Researcher: The target is a putative nickel-responsive regulator from Alphaproteobacteria.

Target sequence: MQRITISIEDDLLDELDAFMARSGATNRSEALRDLLRRGLARKAAGDAQCVGVLSYTVDLSMRDLGRRVPQSRHEHHHMAVAALSVPLDHTVAVEVAVMRGPVETVENYANGLFTERGVRHGALSLVPISEEEEVHQHGDGASHSHMHLKVRDSF

Starting binder: MKIVYDKENGVFYGTVPADSELTDYDIKEVLVEEMKKHGFSEDSILAIVYLPNEYERKLYLKLKR

Backbone model:
Amino acid sequence: MQRITISIEDDLLDELDAFMARSGATNRSEALRDLLRRGLARKAAGDAQCVGVLSYTVDLSMRDLGRRVPQSRHEHHHMAVAALSVPLDHTVAVEVAVMRGPVETVENYANGLFTERGVRHGALSLVPISEEEEVHQHGDGASHSHMHLKVRDSF
Amino acid sequence: MKIVYDKENGVFYGTVPADSELTDYDIKEVLVEEMKKHGFSEDSILAIVYLPNEYERKLYLKLKR
């Protein structure tokens, strides 16, 4: 086992101690290793298919975001499923966007959006999916195939 | 652009072809101007919904009751 030394802010140390109390961890080294494992947990493969649900607030008074955010969605229109904007006042809206595609593409879009000044409270949820072809037969013997989206248990 | 005002549901909506040069912002601005012609203000907007597909893009302005 390797030993390391780190400097930590007082406030962050208090948060670690609070975590230890809630989780029942008996020492700081064990708590830190647990938190590192959780934070370093293997992410989904970048080419896996997903539905991404993005939520965020937009300050419409900043950097022409009222035009630029819809434009960024339009540039990804082949992945867009739906979006909703709820104005809270003249300058702030809460928005939700739903998109479908590879995890890497969805994550890259979300990260780019959430780092914009004037975009706050960004969160991304990923739903693993697969696209499956089903064949349906009509009463006259003709066949049609349709693509279906299936929610998977995991990536 | 095709514009519809559905009075019973309190909705203005507009439709453009999927390959239209109009952005979702441009479509919204046109709908807002149409809404104002009917005597509403921007404060009347409850929500804006964007629904694209391979043939068209549709935008809805839902009005407050």
């Amino acid at each position: 086992m390797q030993r390391i030394t780190i400097s930590i802010e007082d406030d962050l140390l208090d948060e670690l101690d609070a975590f230890m109390a809630r989780s029942g961890a008996t020492n700081r080294s064990e708590a830190l290793r647990d938190l590192l494992r959780r934070g370093l947990a293997r992410k989904a493969a970048g080419d896996a298919q997903c539905v991404g649900v993005l939520s965020y607030t937009v300050d419409l008074s900043m950097r022409d975001l009222g035009r630029r955010v819809p434009q960024s969605r339009h540039e990804h229109h082949h992945m867009a499923v739906a979006a909703l904007s709820v104005p809270l006042d003249h300058t702030v809206a809460v928005e939700v966007a739903v998109m479908r595609g590879p995890v890497e593409t969805v994550e890259n879009y979300a990260n780019g959006l959430f780092t914009e000044r004037g975009v706050r409270h960004g969160a991304l949820s990923l739903v693993p999916i697969s696209e499956e072809e089903e064949v349906h037969q009509h009463g006259d013997g003709a066949s049609h195939s349709h693509m279906h989206l299936k929610v998977r248990d995991s990536f | 652009m095709k514009i519809v005002y559905d009075k019973e549901n309190g909705v203005f909506y507009g439709t453009v072809p999927a390959d239209s040069e109009l952005t979702d912002y441009d479509i919204k601005e046109v709908l807002v101007e149409e809404m104002k012609k009917h005597g509403f203000s921007e404060d009347s907007i409850l929500a804006i919904v964007y629904l694209p597909n391979e043939y068209e893009r549709k935008l809805y302005l839902k009005l407050k009751r």

All structures and binding outcomes here are computed predictions, with no experiment behind them.

What does S41→T, in a binder loop, do?

Modeller: It ranks level with the starting design, so S41 stays. Neither serine nor threonine keeps steady contact with the target, and the extra methyl group appears to have nothing to engage.

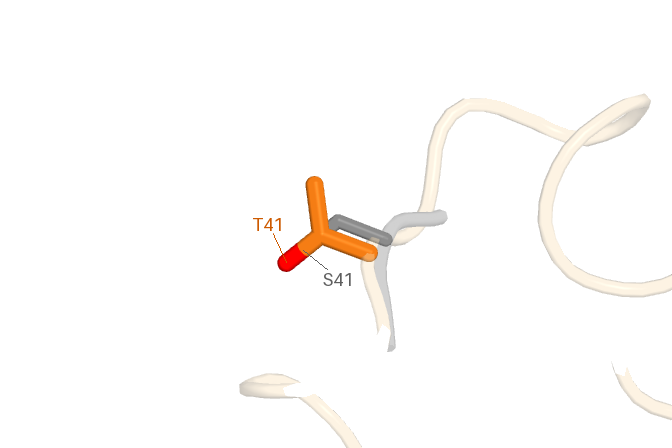
S41→T has no target residue near enough to draw; close-ups show old side chains in gray, new ones in orange and target residues in blue. Dashes in these pictures mark polar contacts in a single prediction; a bond that most other predictions lack is treated as absent in the text.

Researcher: And A18→L, in another loop?

Modeller: The calculation has no real preference, and A18 stays. Alanine grazes target H74, while the larger leucine grazes target H77 without settling against it.

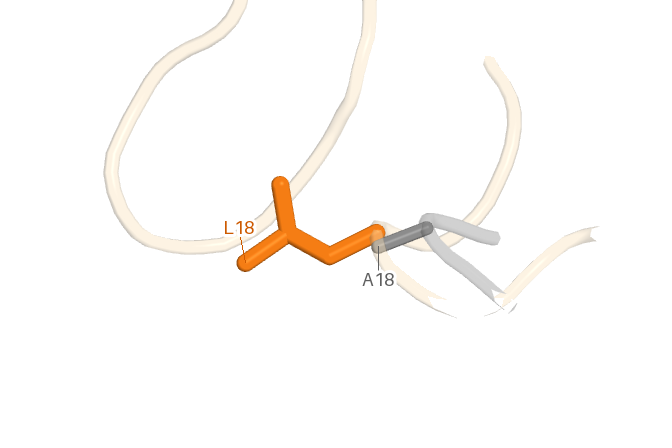
A18→L, with no target residue close enough to show.

Researcher: What about D24→E/P52→Y, in the binder's first helix and third strand?

Modeller: The pair is strongly disfavored by the calculation and is dropped. Binder D24 lightly touches target P70 and R73, and binder P52 rests against target A80 and V81. With both enlarged, the binder cannot be placed reliably, so neither substitution can be singled out.

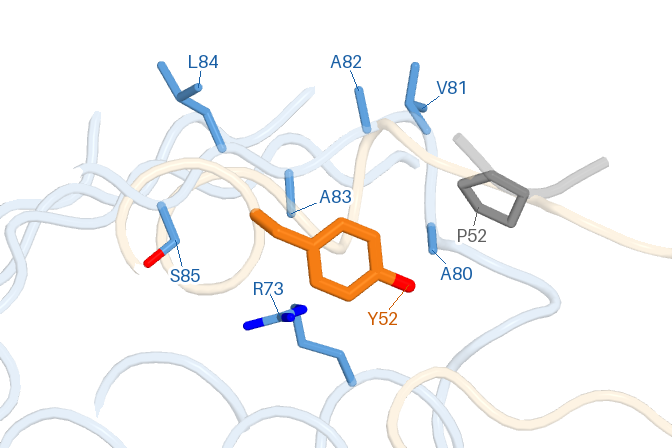
P52→Y laid onto the earlier design's pose, beside target R73 and A80 through S85.

Researcher: How does D26→E/A47→I fare, in the same helix and strand?

Modeller: It scores far below the working design, still the starting sequence. D26 has no lasting target contact, while A47 skims the target strand from L84 to P87. The variant has no dependable binding arrangement. Branched isoleucine may crowd that strand, though the substitution at 26 could also contribute.

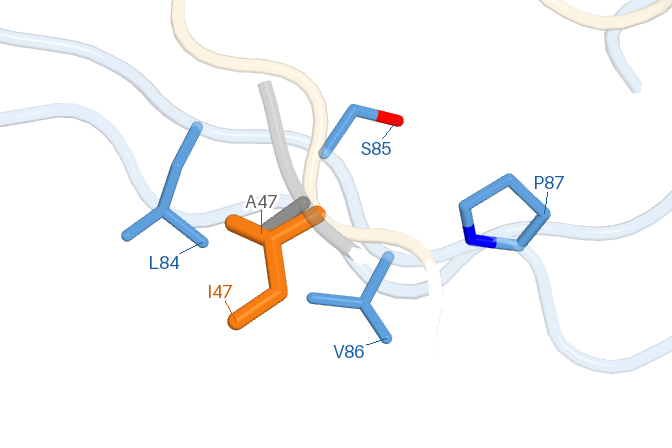
A47→I beside target L84, S85, V86 and P87.

Researcher: And V49→I, further along the third strand?

Modeller: The ranking hardly moves, so V49 remains. Both side chains only brush target A83 and L84; the added carbon brings no firmer packing.

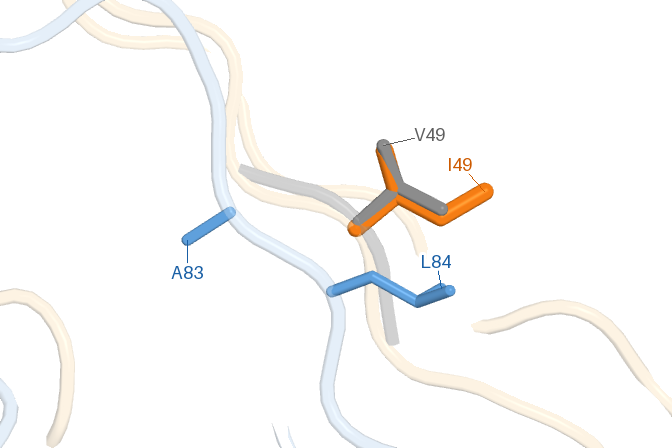
V49→I beside target A83 and L84.

Researcher: What happens with R57→M, in the fourth strand?

Modeller: It scores about the same and is not kept. Arginine lies against H74 on a target helix, a contact the uncharged methionine gives up. Meanwhile binder T23 and D24 settle against target Q71 and P70, respectively, which may offset the loss.

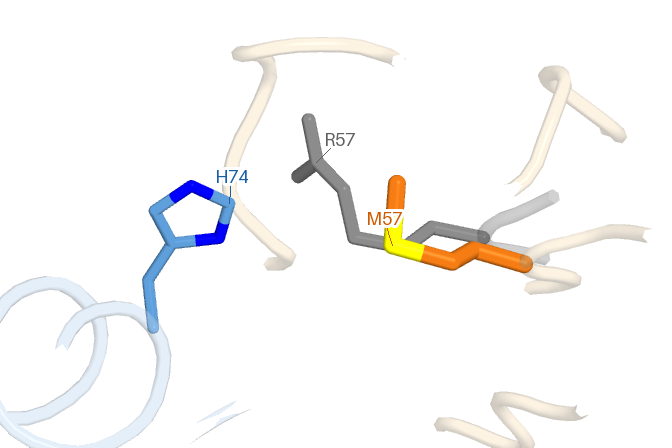
R57→M near target H74.

Researcher: How about A47→N/R57→T?

Modeller: This also ranks about even, leaving the working design unchanged. Asparagine sits more firmly against target L84 than alanine does, while the short threonine loses arginine's contact with target H74. The effects may cancel, or both may be small.

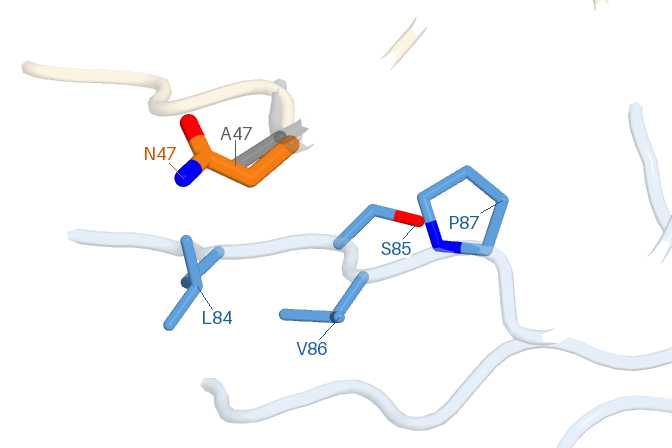
A47→N alongside target L84 through P87.

Researcher: What does D24→E/R57→Y give?

Modeller: It is expected to enhance affinity and becomes the working design. Where aspartate only grazes target P70 and R73, glutamate, one carbon longer, forms a salt bridge with the positively charged R73. Y57 lacks arginine's packing against target H74 and has no steady partner here. Binder N53 also gains a hydrogen bond to the backbone of target A80. The salt bridge is a plausible contributor, but this step does not separate the substitutions.

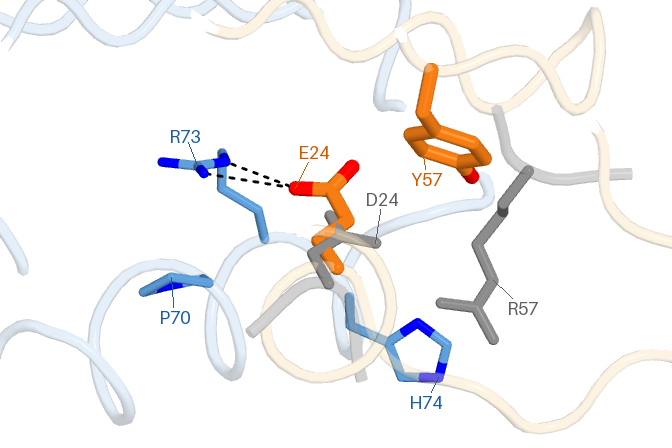
D24→E/R57→Y with target P70, R73 and H74.

Researcher: On that background, what about Y50→M in the third strand?

Modeller: It ranks lower, so Y50 stays. Methionine preserves the backbone hydrogen bond and packing with target A83, and even reaches L84. Elsewhere, binder E24 gains packing against target P70, but binder T23, Y25 and N53 lose their respective contacts with target H74, P70 and A80. The rigid aromatic ring may help position the wider interface in a way flexible methionine cannot.

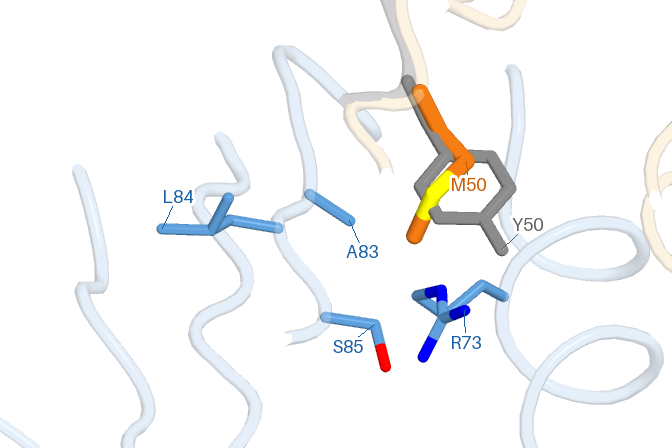
Y50→M with target R73, A83, L84 and S85.

Researcher: And I45→K, in the loop before that strand?

Modeller: This is expected to reduce affinity sharply and is discarded. Isoleucine nestles against target P87, whereas lysine finds no stable contact, and the bond from binder N53 to target A80 disappears too. Proline's nonpolar ring probably suits a hydrophobic neighbor better than a charged one.

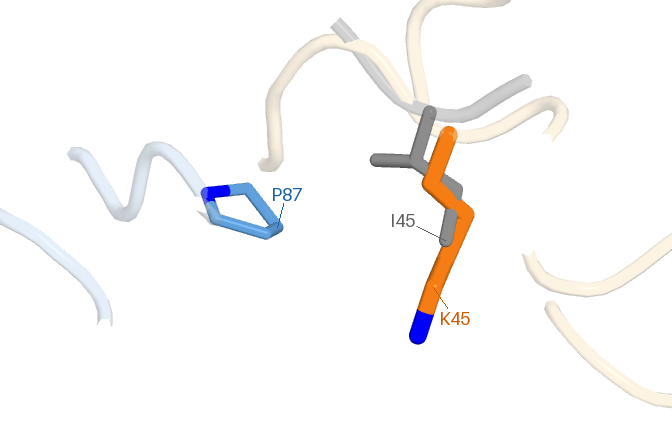
I45→K near target P87.

Researcher: What comes of I48→F, within the third strand?

Modeller: It scores on a par with the working design, and I48 is retained. Both residues make a backbone hydrogen bond with target S85, an interaction that needs no particular side chain. Phenylalanine adds packing against S85, to no evident benefit.

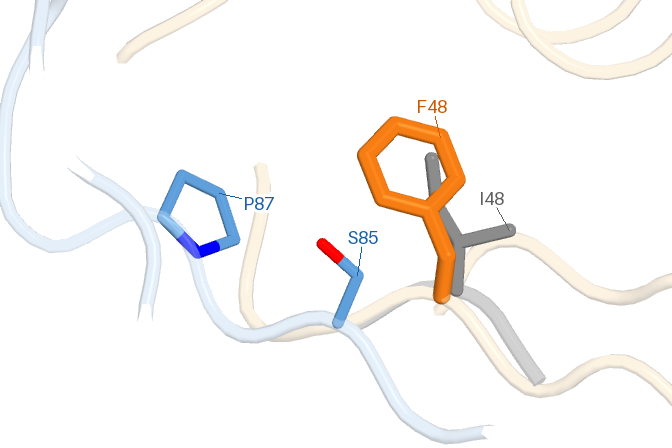
I48→F with target S85 and P87.

Researcher: What about P52→Y in the present working design?

Modeller: It is favored by the calculation and carried forward. Tyrosine keeps proline's packing against target A80 and V81, extends it to A82 and hydrogen-bonds to R73. Unlike proline, it has a backbone NH to donate, consistent with its new backbone hydrogen bond to target V81.

Binder E24 trades its salt bridge for packing against target H74 and hydrogen bonds to that residue's side chain and backbone. Binder L51 and N53 lose their contacts with target A82 and A80. This design differs from the disfavored D24→E/P52→Y variant only in having Y57 instead of R57, so the benefit of Y52 appears to depend on position 57.

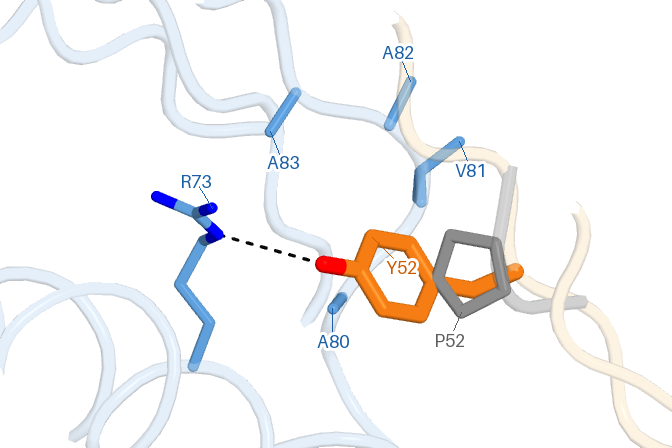
P52→Y with target R73 and A80 through A83.

Researcher: What does E24→D/Y57→R do from there?

Modeller: It ranks far lower, so E24 and Y57 remain. In the working design, E24 engages target H74, and Y57 now lies against target H74 and H77. Restoring the original residues leaves no trustworthy placement for the binder. Both variants combining Y52 with R57 fare badly, whichever acid occupies 24, which again suggests that the tyrosines work together.

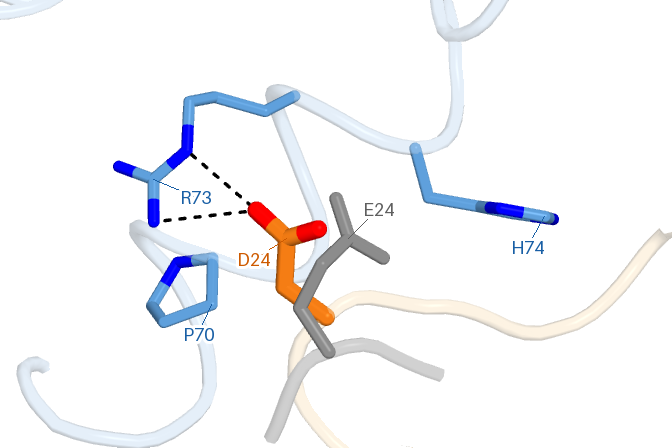
E24→D near target P70, R73 and H74.

Researcher: And Y50→M, now that Y52 is present?

Modeller: The calculation strongly disfavors it, and Y50 is kept. Tyrosine packs and pairs its backbone with target A83, while the methionine variant has no reliable docked position from which to read contacts. Methionine loses in both backgrounds, supporting a role for the tyrosine side chain beyond backbone pairing.

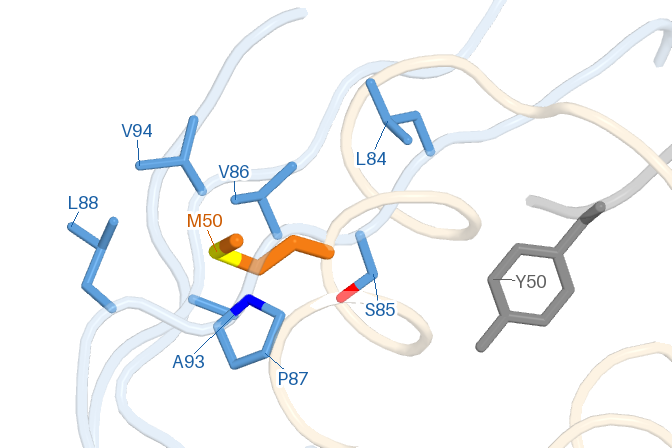
Y50→M laid onto the earlier design's pose, with target L84 through L88, A93 and V94.

Researcher: How does A47→T/V49→I turn out, with both in the third strand?

Modeller: It scores far below the working design and is set aside. Locally little changes: both positions still skim the target strand, though 47 no longer touches P87. Further away, binder E24 loses its bond to the backbone of target H74, binder D43 its hydrogen bond to target H90, and binder I45 its packing against target P87.

V49→I is neutral in the starting design, so suspicion falls on threonine, which, like isoleucine, branches close to the backbone and might shift the strand. That remains an inference, since neither appears alone at 47.

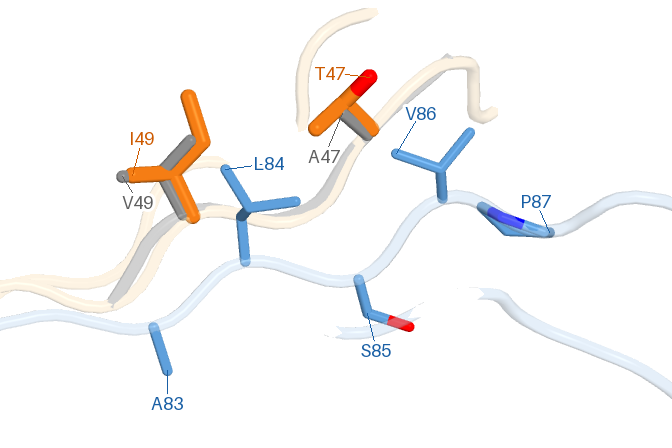
A47→T/V49→I along target A83 through P87.

Researcher: What about I45→N in the loop?

Modeller: A large reduction in affinity is expected, so I45 stays. Polar asparagine only brushes target P87, where isoleucine packs against it. Together with the lysine result, this suggests a need for nonpolar surface here, beyond simply avoiding a charge.

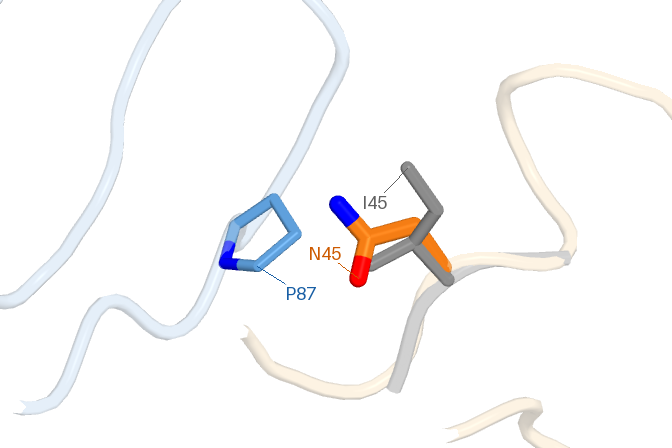
I45→N beside target P87.

Researcher: And L22→K, in the loop before the first helix?

Modeller: It scores above the working design and is adopted. Leucine makes only glancing contact with target H74, and lysine has no steady target partner, so the contacts do not explain the gain.

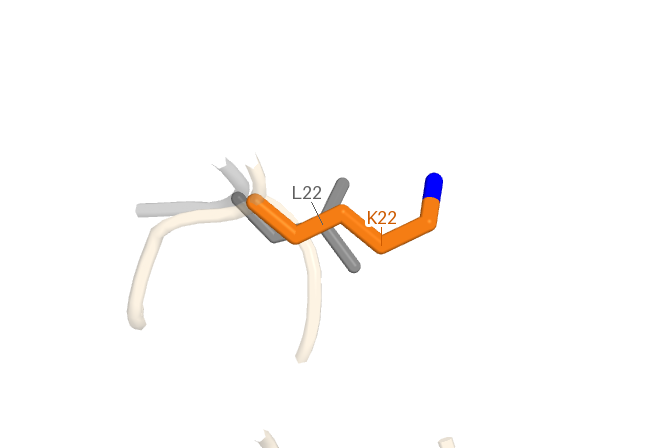
L22→K, with no target residue near enough to appear.

Researcher: Which design is best overall?

Modeller: The one carrying L22→K/D24→E/P52→Y/R57→Y ranks far higher than the start, and its interface is predicted with confidence.

Its sequence: MKIVYDKENGVFYGTVPADSEKTEYDIKEVLVEEMKKHGFSEDSILAIVYLYNEYEYKLYLKLKR

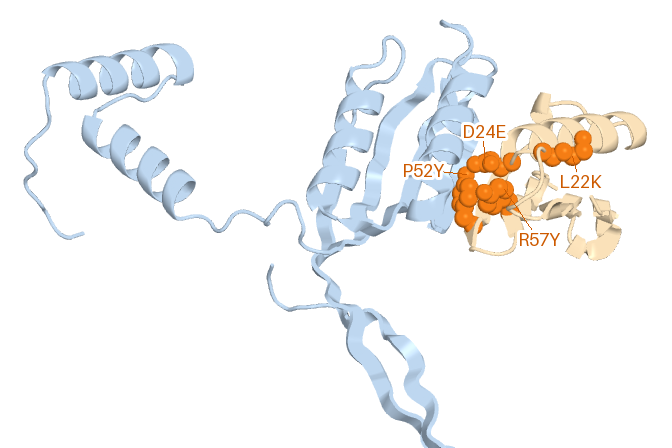
The final complex, with the target pale blue, the binder pale orange and side chains that differ from the start as orange spheres.

Researcher: What does this target want from a binder?

Modeller: The predictions favor a binder that pairs with the target's strand while holding the nearby helix. Binder I48, Y50 and Y52 form backbone hydrogen bonds with target S85, A83 and V81, respectively. Position 48 accepts either isoleucine or phenylalanine, 50 prefers tyrosine to methionine, and tyrosine at 52 also reaches target R73. Just before the binder strand, hydrophobic I45 covers target P87.

Along the target helix, binder Y25 lies against G66, R67 and P70. Target H74 meets binder T23, the hydrogen-bonding glutamate at 24 and the aromatic Y57, which also contacts target H77. E24, Y52 and Y57 are best treated as a set, and lysine is favored at 22 without a clear interface role.

The predictions argue against lysine or asparagine at 45, methionine at 50 and arginine at 57 alongside Y52. More tentatively, they disfavor side chains that branch near the backbone at 47. The larger side chains tried singly at 18, 41, 48 and 49 bring no predicted gain.